# Fitting a nanobody to the strands and loops of a cupin protein

An exposed protein strand poses a double chemical problem. Its backbone needs hydrogen-bond partners at precise distances, while its side chains may be oily, polar or charged. The site considered here, on a Cupin 2 conserved barrel domain-containing protein, mixes all these groups across two stretches of strand and their adjoining loops. Our binder is a nanobody of 117 residues.

Target sequence: MKRVYSNVDQGALLLTICHFSDITESRKDLSPESECLQAAAKKIPPGTKFRPHRHNEVVRNTRHTQEAWVVLQGRVLAKFYDLDDQIILEEELSAGSCAIVYRAGHGFEVLEDETVLYEFKSGPYFGSETDKEFID

Starting nanobody: QVQLVESGGGLVQPGGSLRLSCAASRSISSALRTGWYRQAPGKERESVASHTQSGSTYYADSVKGRFTISRDNAKNTVYLQMNSLKPEDTAVYYCTTSYVDVPGGSWGQGTQVTVSS

Predicted structure:
């Protein structure tokens, strides 16, 4: 598992990357508790039961759209940018890879036919015109 | 944390040259990004030059063709060669590095560059 921090804003966490081979324990927390997009990897044996439950309502004030990708099949080359919009990491993501972006600029190139991924991000969504700005 | 030791700053006349050095306590070949920033009095810190582990390089438009970033992996040292210096290059210059799993990017103490007649 990799975590990458900003050069520009000391202490600012930009991203987490977890590959399938990194998941060796029963629970791996991918994001710190302070981030609004909470993610964990779980390795769960047969017969394990989780009690049904519902989360309490909590008011949260958040500013960052945070985003995660889970590659199901295929390959992408992900490019990640620091807060000054300069590249800081390029990483290939393949089946079982998860990337979480807390505040980094990002893009990717599809390297393989039949590439499939899930994308999750914090909401609500307010339309494409207000959602993002391009780095290039 | 990574320790960075900067040197090579000083007073120089317009048109002169300086070479800044930054010695790192960790392998610079494994750094995700290594670079130089500068801050002039009353101005925001700006990126001057950097390179990434993948080989990408960046130069601010104001320094292109005059400044060159380089490295010596054997000495664990990053350099900024500054030629044709102008009064507007006067600033404190900071070396920075970033590594996987190192909280908060590392910065040196800075070295003063003064370009004045």
């Amino acid at each position: 598992m990799k975590r990458v921090y900003s050069n520009v804003d000391q202490g600012a966490l930009l991203l987490t990357i977890c590959h399938f081979s990194d998941i060796t324990e029963s629970r791996k927390d991918l994001s710190p508790e302070s981030e609004c997009l909470q993610a964990a990897a779980k390795k769960i044996p047969p017969g394990t039961k989780f009690r049904p439950h519902r989360h309490n309502e909590v008011v949260r004030n958040t500013r960052h759209t945070q985003e995660a990708w889970v590659v199901l099949q295929g390959r992408v080359l992900a490019k990640f940018y620091d807060l000054d919009d300069q590249i800081i990491l390029e990483e290939e993501l393949s089946a079982g890879s998860c990337a979480i972006v807390y505040r980094a600029g990002h893009g990717f190139e599809v390297l393989e036919d039949e590439t499939v991924l899930y994308e999750f991000k914090s909401g609500p969504y307010f339309g494409s015109e207000t959602d993002k700005e391009f780095i290039d | 944390q990574v320790q960075l030791v900067e040197s090579g700053g000083g007073l120089v006349q317009p048109g002169g040259s300086l070479r800044l050095s930054c010695a790192a306590s960790r392998s610079i070949s494994s750094a995700l990004r290594t670079g130089w920033y500068r801050q002039a009095p009353g101005k925001e810190r700006e990126s001057v030059a950097s390179h990434t582990q993948s080989g990408s390089t960046y130069y601010a438009d104001s320094v292109k063709g005059r400044f060159t970033i380089s490295r010596d992996n054997a000495k664990n040292t990053v350099y900024l060669q500054m030629n044709s210096l102008k009064p507007e290059d006067t600033a404190v210059y900071y070396c920075t590095t970033s590594y996987v799993d190192v909280p908060g990017g590392s910065w040196g103490q800075g070295t003063q560059v003064t370009v004045s007649s």

The structures are computed, and every effect on binding comes from a model's assessment of the predicted interface, not from experiment. Numbering runs sequentially along each chain, without an antibody scheme. Target residues are always labelled as such, and all others belong to the nanobody.

At the start, CDR3 follows target residues K2 to N7, with D101 and G105 making backbone hydrogen bonds to target R3 and S6. In CDR1, L32 touches target V4, and R33 forms salt bridges with target D82 and D84. CDR2 meets target Q86, I87 and E90, while framework residues Y37 and W107 also contribute. Each mutant is compared with the baseline, the best design up to that point.

## R33N, S98H, P103M and G104Q

Together, these substitutions are predicted to leave stability about the same, so the baseline stays. N33 gives up the salt bridges and rests against target I88. H98 hydrogen-bonds to target N7 and D82, M103 adds contact with target G11, and Q104 bonds to target N7. The gains may simply offset the losses.

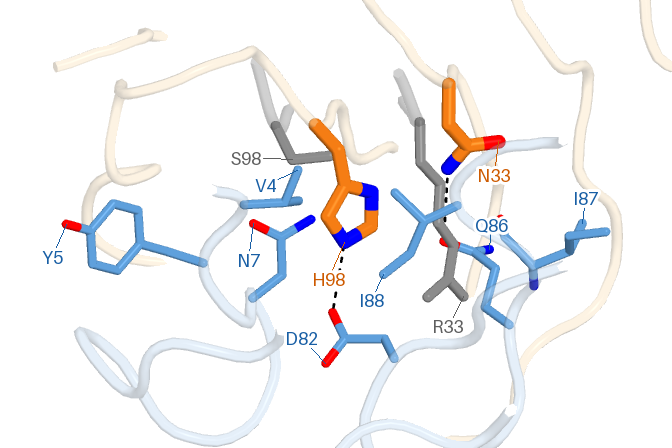
S98H and R33N near target N7, D82 and I88, with old side chains gray, new ones orange and target residues blue. In every panel, a dashed line is a polar contact in that particular model; only those that persist from model to model count as bonds in the text.

## L32W

Tryptophan at this CDR1 position is predicted to destabilize the complex severely. Leucine lies against target V4, but the mutant cannot be placed reliably on the target. A rigid double ring is probably too bulky for the space. We keep leucine.

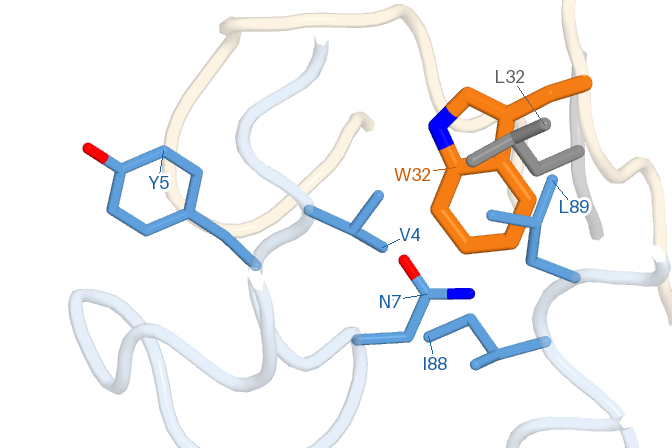
L32W beside target V4, I88 and L89.

## G105R

This CDR3 substitution is predicted to be very harmful and is dropped. Glycine bonds to target S6 through its backbone, whereas the arginine mutant has no dependable binding geometry. Lacking a side chain, glycine permits close approaches and unusual backbone angles, either of which might matter here.

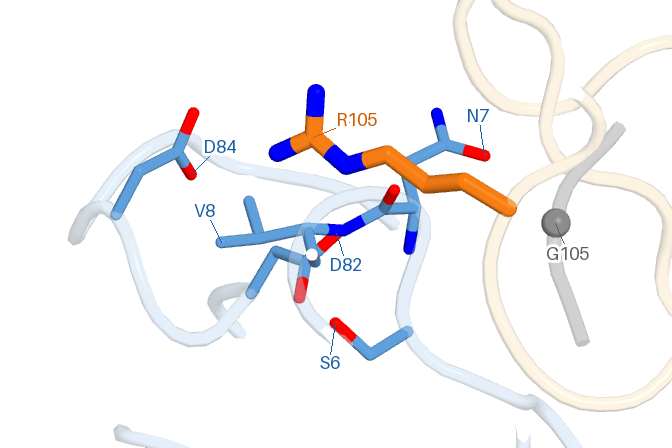
G105R laid onto the baseline pose, near target S6, N7 and V8.

## L32M, R33H, V100W and V102I

The combination is predicted to destabilize the complex greatly, and we discard it. It alters the residues touching target V4 and K2, removes the salt-bridging arginine, and enlarges a side chain that grazes target Y5. The resulting arrangement is too uncertain to reveal which change is responsible.

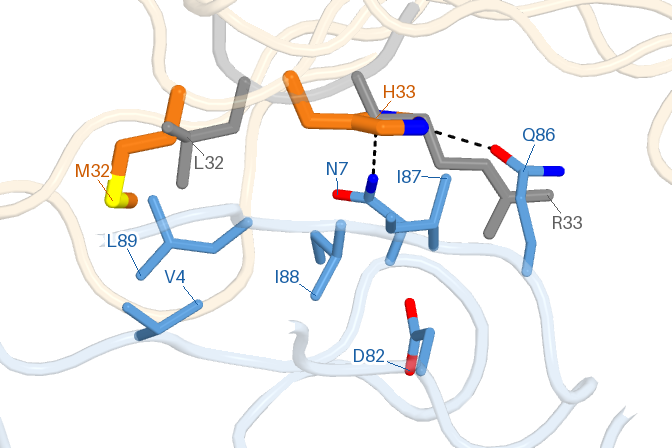
R33H and L32M near target V4, D82, Q86 and I88.

## V100F

Phenylalanine at this CDR3 position is predicted to stabilize the complex, and the mutant becomes the baseline. Valine reaches only target K2, while the ring also covers target V4 and L89. Burying nonpolar surface from both stretches of the site plausibly explains the gain. It comes even though R33 loses its salt bridges and S98 its backbone bond to target N7.

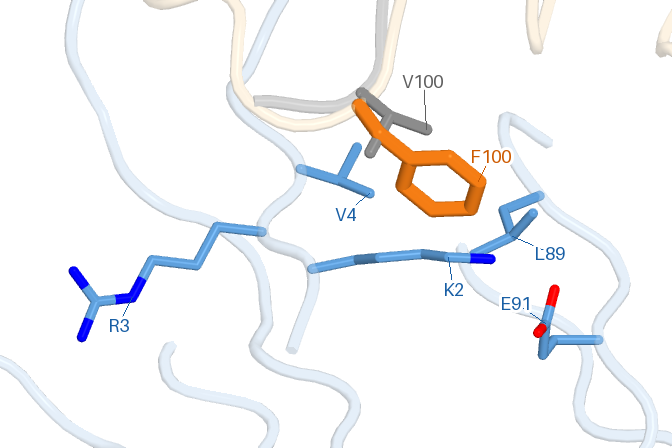
V100F among target K2, V4 and L89.

## R33Y

Made alone, this substitution is predicted to be highly harmful, so arginine stays. In the baseline, R33 lies against target Q86 and I88, and with tyrosine no trustworthy pose emerges. Lost salt bridges cannot be the explanation, since they are already absent. The ring may fit poorly among its present neighbors.

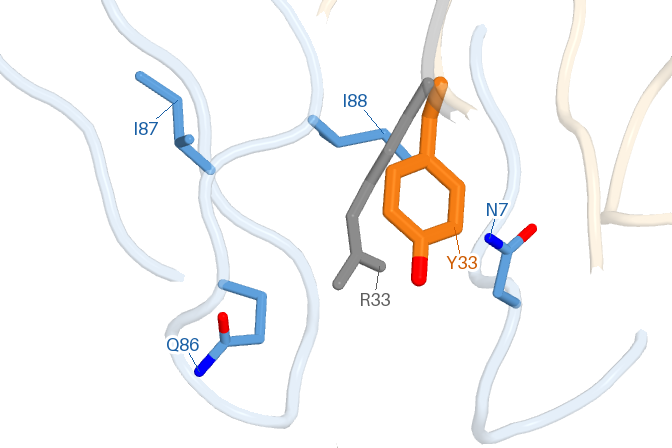
R33Y laid onto the baseline pose, near target Q86, I87 and I88.

## T52A, S54G, F100V and G104S

This set is predicted to destabilize the complex and is not kept. Positions 52 and 54 lose their hydrogen bonds to target E90, and valine withdraws from target V4 and L89. S104 gains a bond to the backbone of target S6, and the R33 salt bridges return. Those gains apparently fall short, although the individual costs cannot be separated.

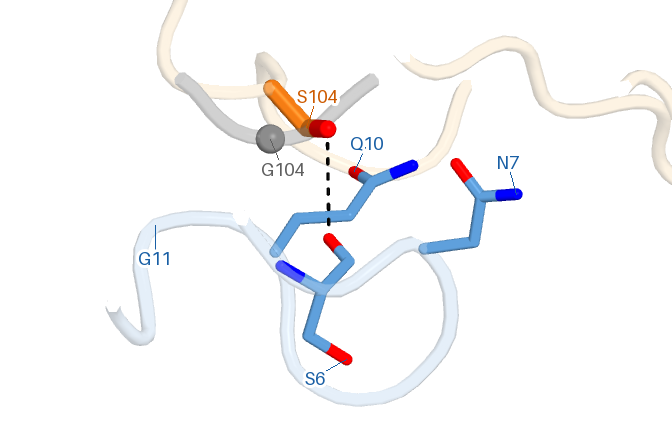
G104S near target S6, N7, Q10 and G11.

## R33G

Removing this side chain is predicted to destabilize the complex sharply, and the baseline stands. Glycine has no side chain to lay against target Q86 and I88, and the mutant's placement is uncertain. Lost packing or a more flexible CDR1 could account for this.

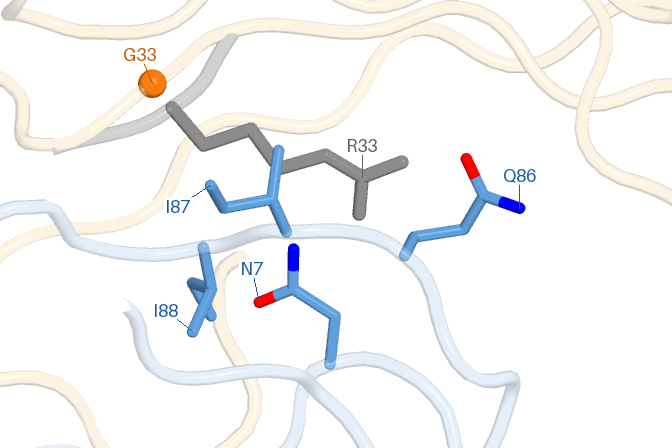
R33G laid onto the baseline pose, near target Q86 and I88.

## S98D, P103N, G104L and G105S

These CDR3 changes are predicted to be very harmful as a group and are rejected. Originally, S98 bonds to target N7, P103 rests on target Y5, and the glycines skim target S6. No reliable interface remains to inspect. Replacing a proline and two glycines may reshape the loop, though the new charge could also contribute.

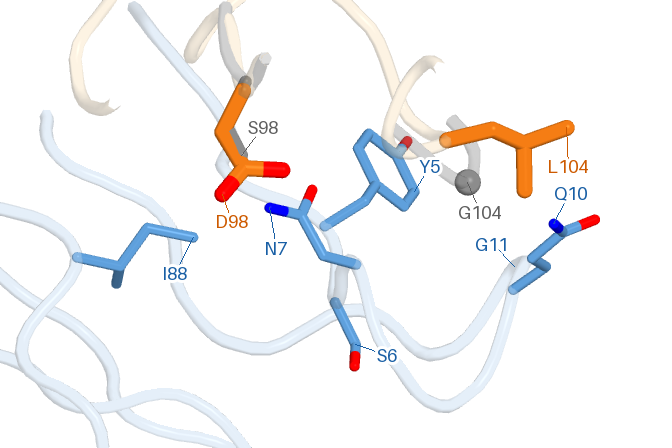
G104L and S98D laid onto the baseline pose, near target Y5, N7, Q10 and I88.

## T52Y

Tyrosine at this CDR2 position is predicted to be harmful, so threonine remains. T52 touches target I87 and hydrogen-bonds to target E90. Y52 instead bonds to the backbone of target I87 and extends to target I88, while R33 loses contact with target Q86. The large ring may suit this spot less well than a compact side chain.

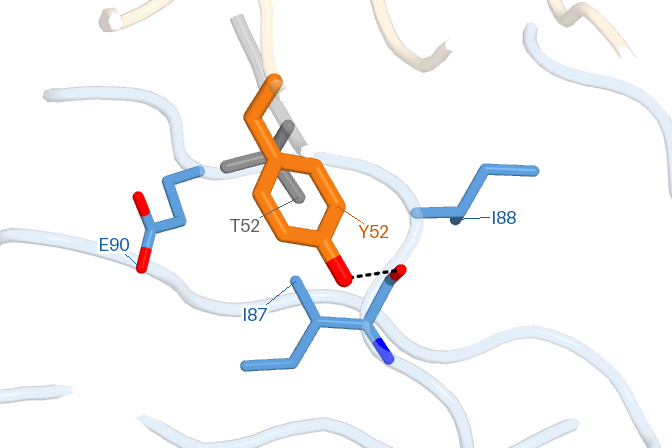
T52Y beside target I87, I88 and E90.

## D101W

The prediction for this substitution is a strongly destabilized complex, and we set it aside. D101 engages the backbone of target R3 through both its own backbone and its side chain. Tryptophan cannot accept a hydrogen bond as aspartate does, and its bulk may disturb the pairing, but the mutant's pose is too doubtful to tell.

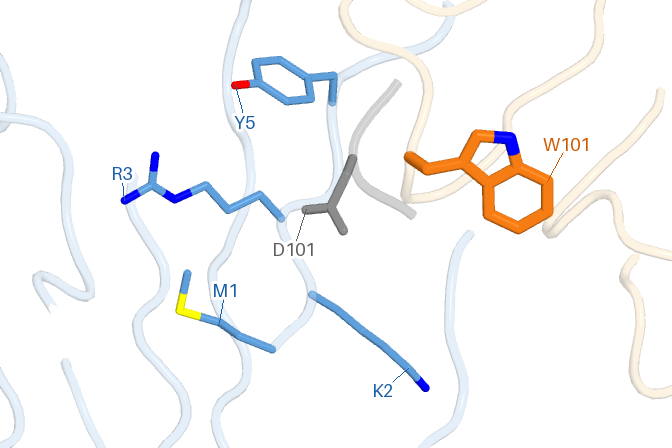
D101W near target M1, K2, R3 and Y5.

## T52I

Isoleucine here is predicted to be helpful, and this mutant becomes the baseline. It gives up threonine's hydrogen bond but nestles against target I87, I88 and E90. L32 now reaches target I88 and L89, and R33 bonds to the backbone of target I87. Isoleucine keeps threonine's branched shape while adding nonpolar surface, which probably suits this oily stretch better than either a hydroxyl or a large ring.

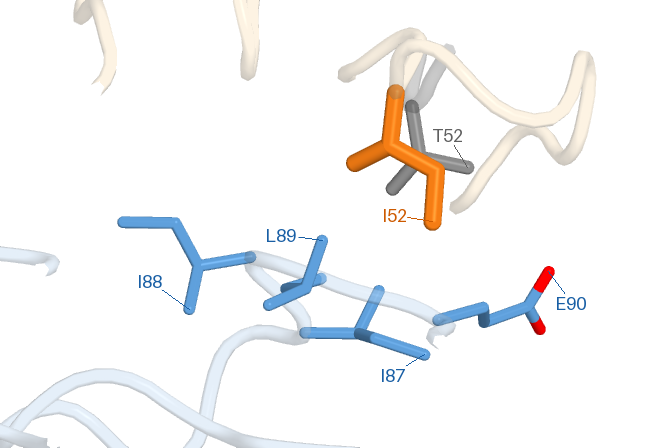
T52I against target I87, I88, L89 and E90.

## G105K

Lysine is predicted to destabilize the complex, so glycine is retained. In this baseline, G105 only brushes target S6 and N7. K105 adds packing and a hydrogen bond to the backbone of target N7, but Y37 loses its contacts with target V8 and D84, and L32 leaves target L89. As with arginine, accommodating a long side chain may disturb the wider fit.

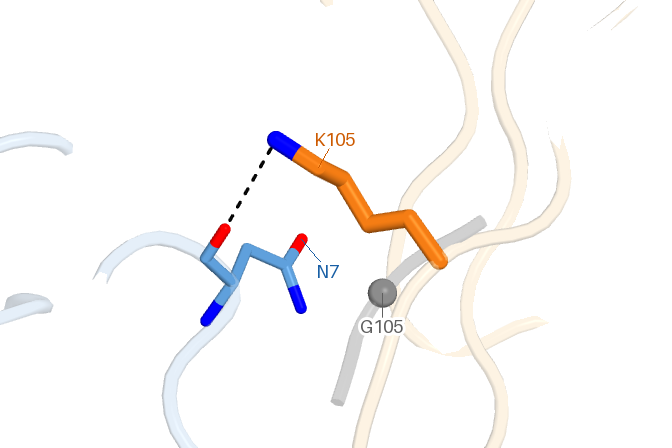
G105K next to target N7.

## L32I, S54T, F100Y and D101G

Taken together, these substitutions are predicted to be harmful, and none is adopted. I32 and Y100 touch the same target residues as their predecessors, and T54 still bonds to target E90. G101 preserves the backbone pairing with target R3 but loses the side-chain bond. That loss is a plausible cause, though this mutant does not isolate it.

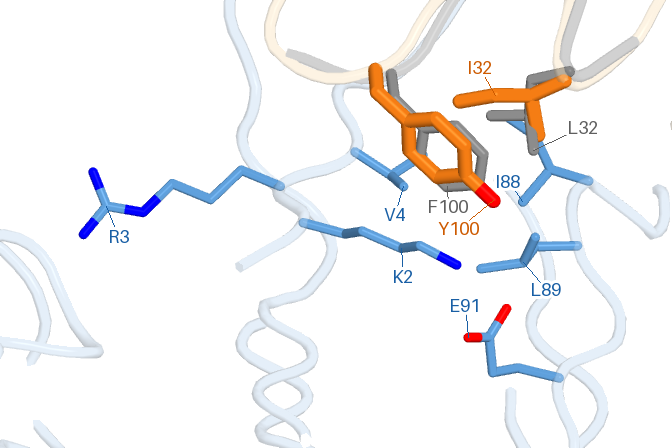
F100Y and L32I near target K2, V4, I88 and L89.

## F100D

Aspartate is predicted to destabilize the complex substantially, and phenylalanine stays. D100 still touches target K2 and bonds to the backbone of target R3, but abandons target V4 and L89. L32 also loses target I88 and L89, and D101 loses its side-chain bond. Even beside a lysine, this position seems to need nonpolar coverage more than negative charge.

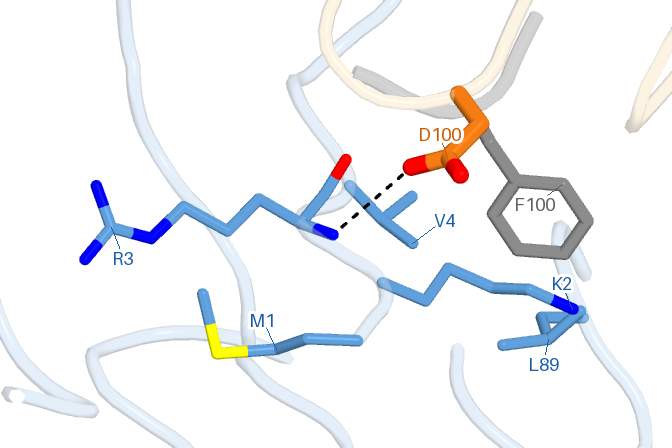
F100D near target K2, R3, V4 and L89.

## L32I, R33Y, Q53S and V102M

This combination is predicted to stabilize the complex and becomes the baseline. I32 keeps only the contact with target V4, while Y33 lies against target I88 without arginine's bond to the target I87 backbone. S53 and M102 merely graze target L89 and Y5, respectively. These contacts do not explain the gain. R33Y alone was predicted to be highly harmful in an earlier baseline, so its effect appears to depend on its surroundings.

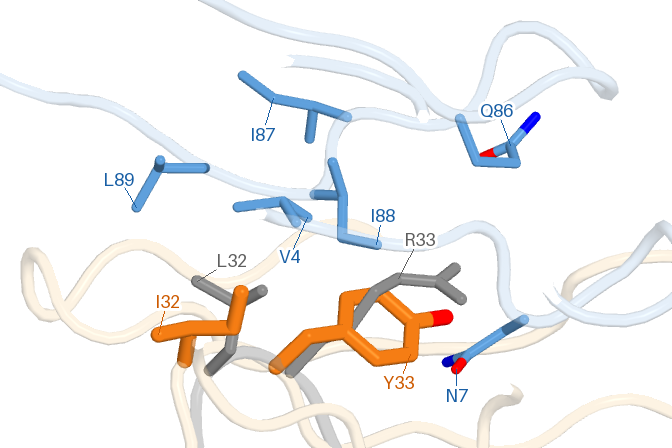
L32I and R33Y near target V4, I87, I88 and L89.

## I52Y, S98Y, F100W and P103I

The model predicts these substitutions to be severely harmful, leaving the baseline in place. They enlarge the side chains facing target I87 to E90, N7, V4 and Y5, and no credible pose results. Crowding is a reasonable guess, consistent with the earlier tyrosine at position 52, but no single change can be blamed.

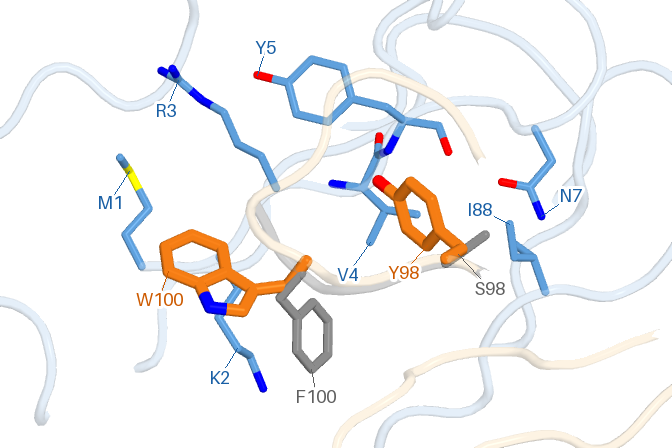
F100W and S98Y laid onto the baseline pose, near target K2, V4, N7 and I88.

## S106L

Leucine here is predicted to be harmless but no help, so serine stays. S106 has only a glancing contact with target N7, and L106 makes no lasting contact. The position probably contributes little to the interface.

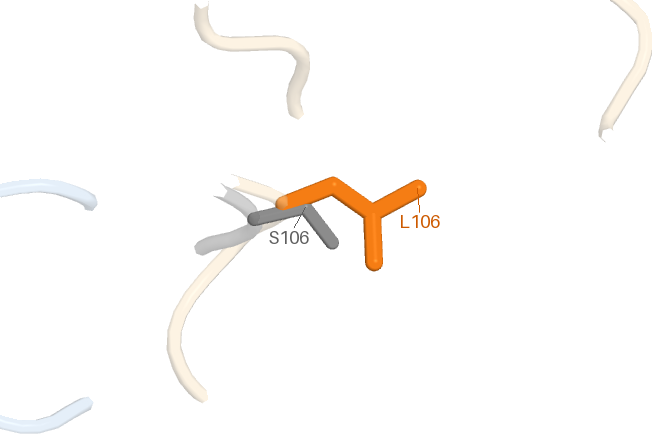
S106L, with no target residue close enough to be drawn.

## The resulting design

The best design carries L32I, R33Y, T52I, Q53S, V100F and V102M. It is predicted to form a much more stable complex than the starting nanobody, and its interface is modelled with confidence.

Final nanobody: QVQLVESGGGLVQPGGSLRLSCAASRSISSAIYTGWYRQAPGKERESVASHISSGSTYYADSVKGRFTISRDNAKNTVYLQMNSLKPEDTAVYYCTTSYFDMPGGSWGQGTQVTVSS

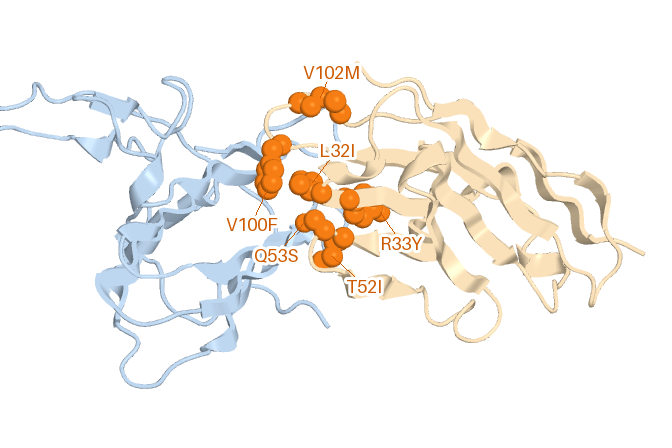
The final complex, with the target pale blue, the nanobody pale orange and side chains that differ from the start as orange spheres.

## What this target wants from a binder

The predictions favor well-fitted nonpolar side chains over target V4 and I87 to L89. The clearest evidence is for phenylalanine at position 100, spanning target K2, V4 and L89, and compact, branched isoleucine at 52. Leucine or isoleucine suits position 32. Tyrosine at 33 covers target I88, but is supported only alongside its accompanying substitutions.

Polar contacts surround this patch. The favored design keeps D101 and G105 paired with the backbone of target R3 and S6, with P103 against target Y5. S98 and W107 bond to target N7, Y37 to target D84, and S54, S56 and Y58 to target E90. The starting salt bridges appear dispensable.

The predictions argue against tryptophan at 32 or 101, glycine at 33, tyrosine at 52, aspartate at 100, and long basic side chains at 105. They favor nonpolar coverage that preserves the backbone pairing, and give little reward for a new hydrogen bond that costs contacts elsewhere.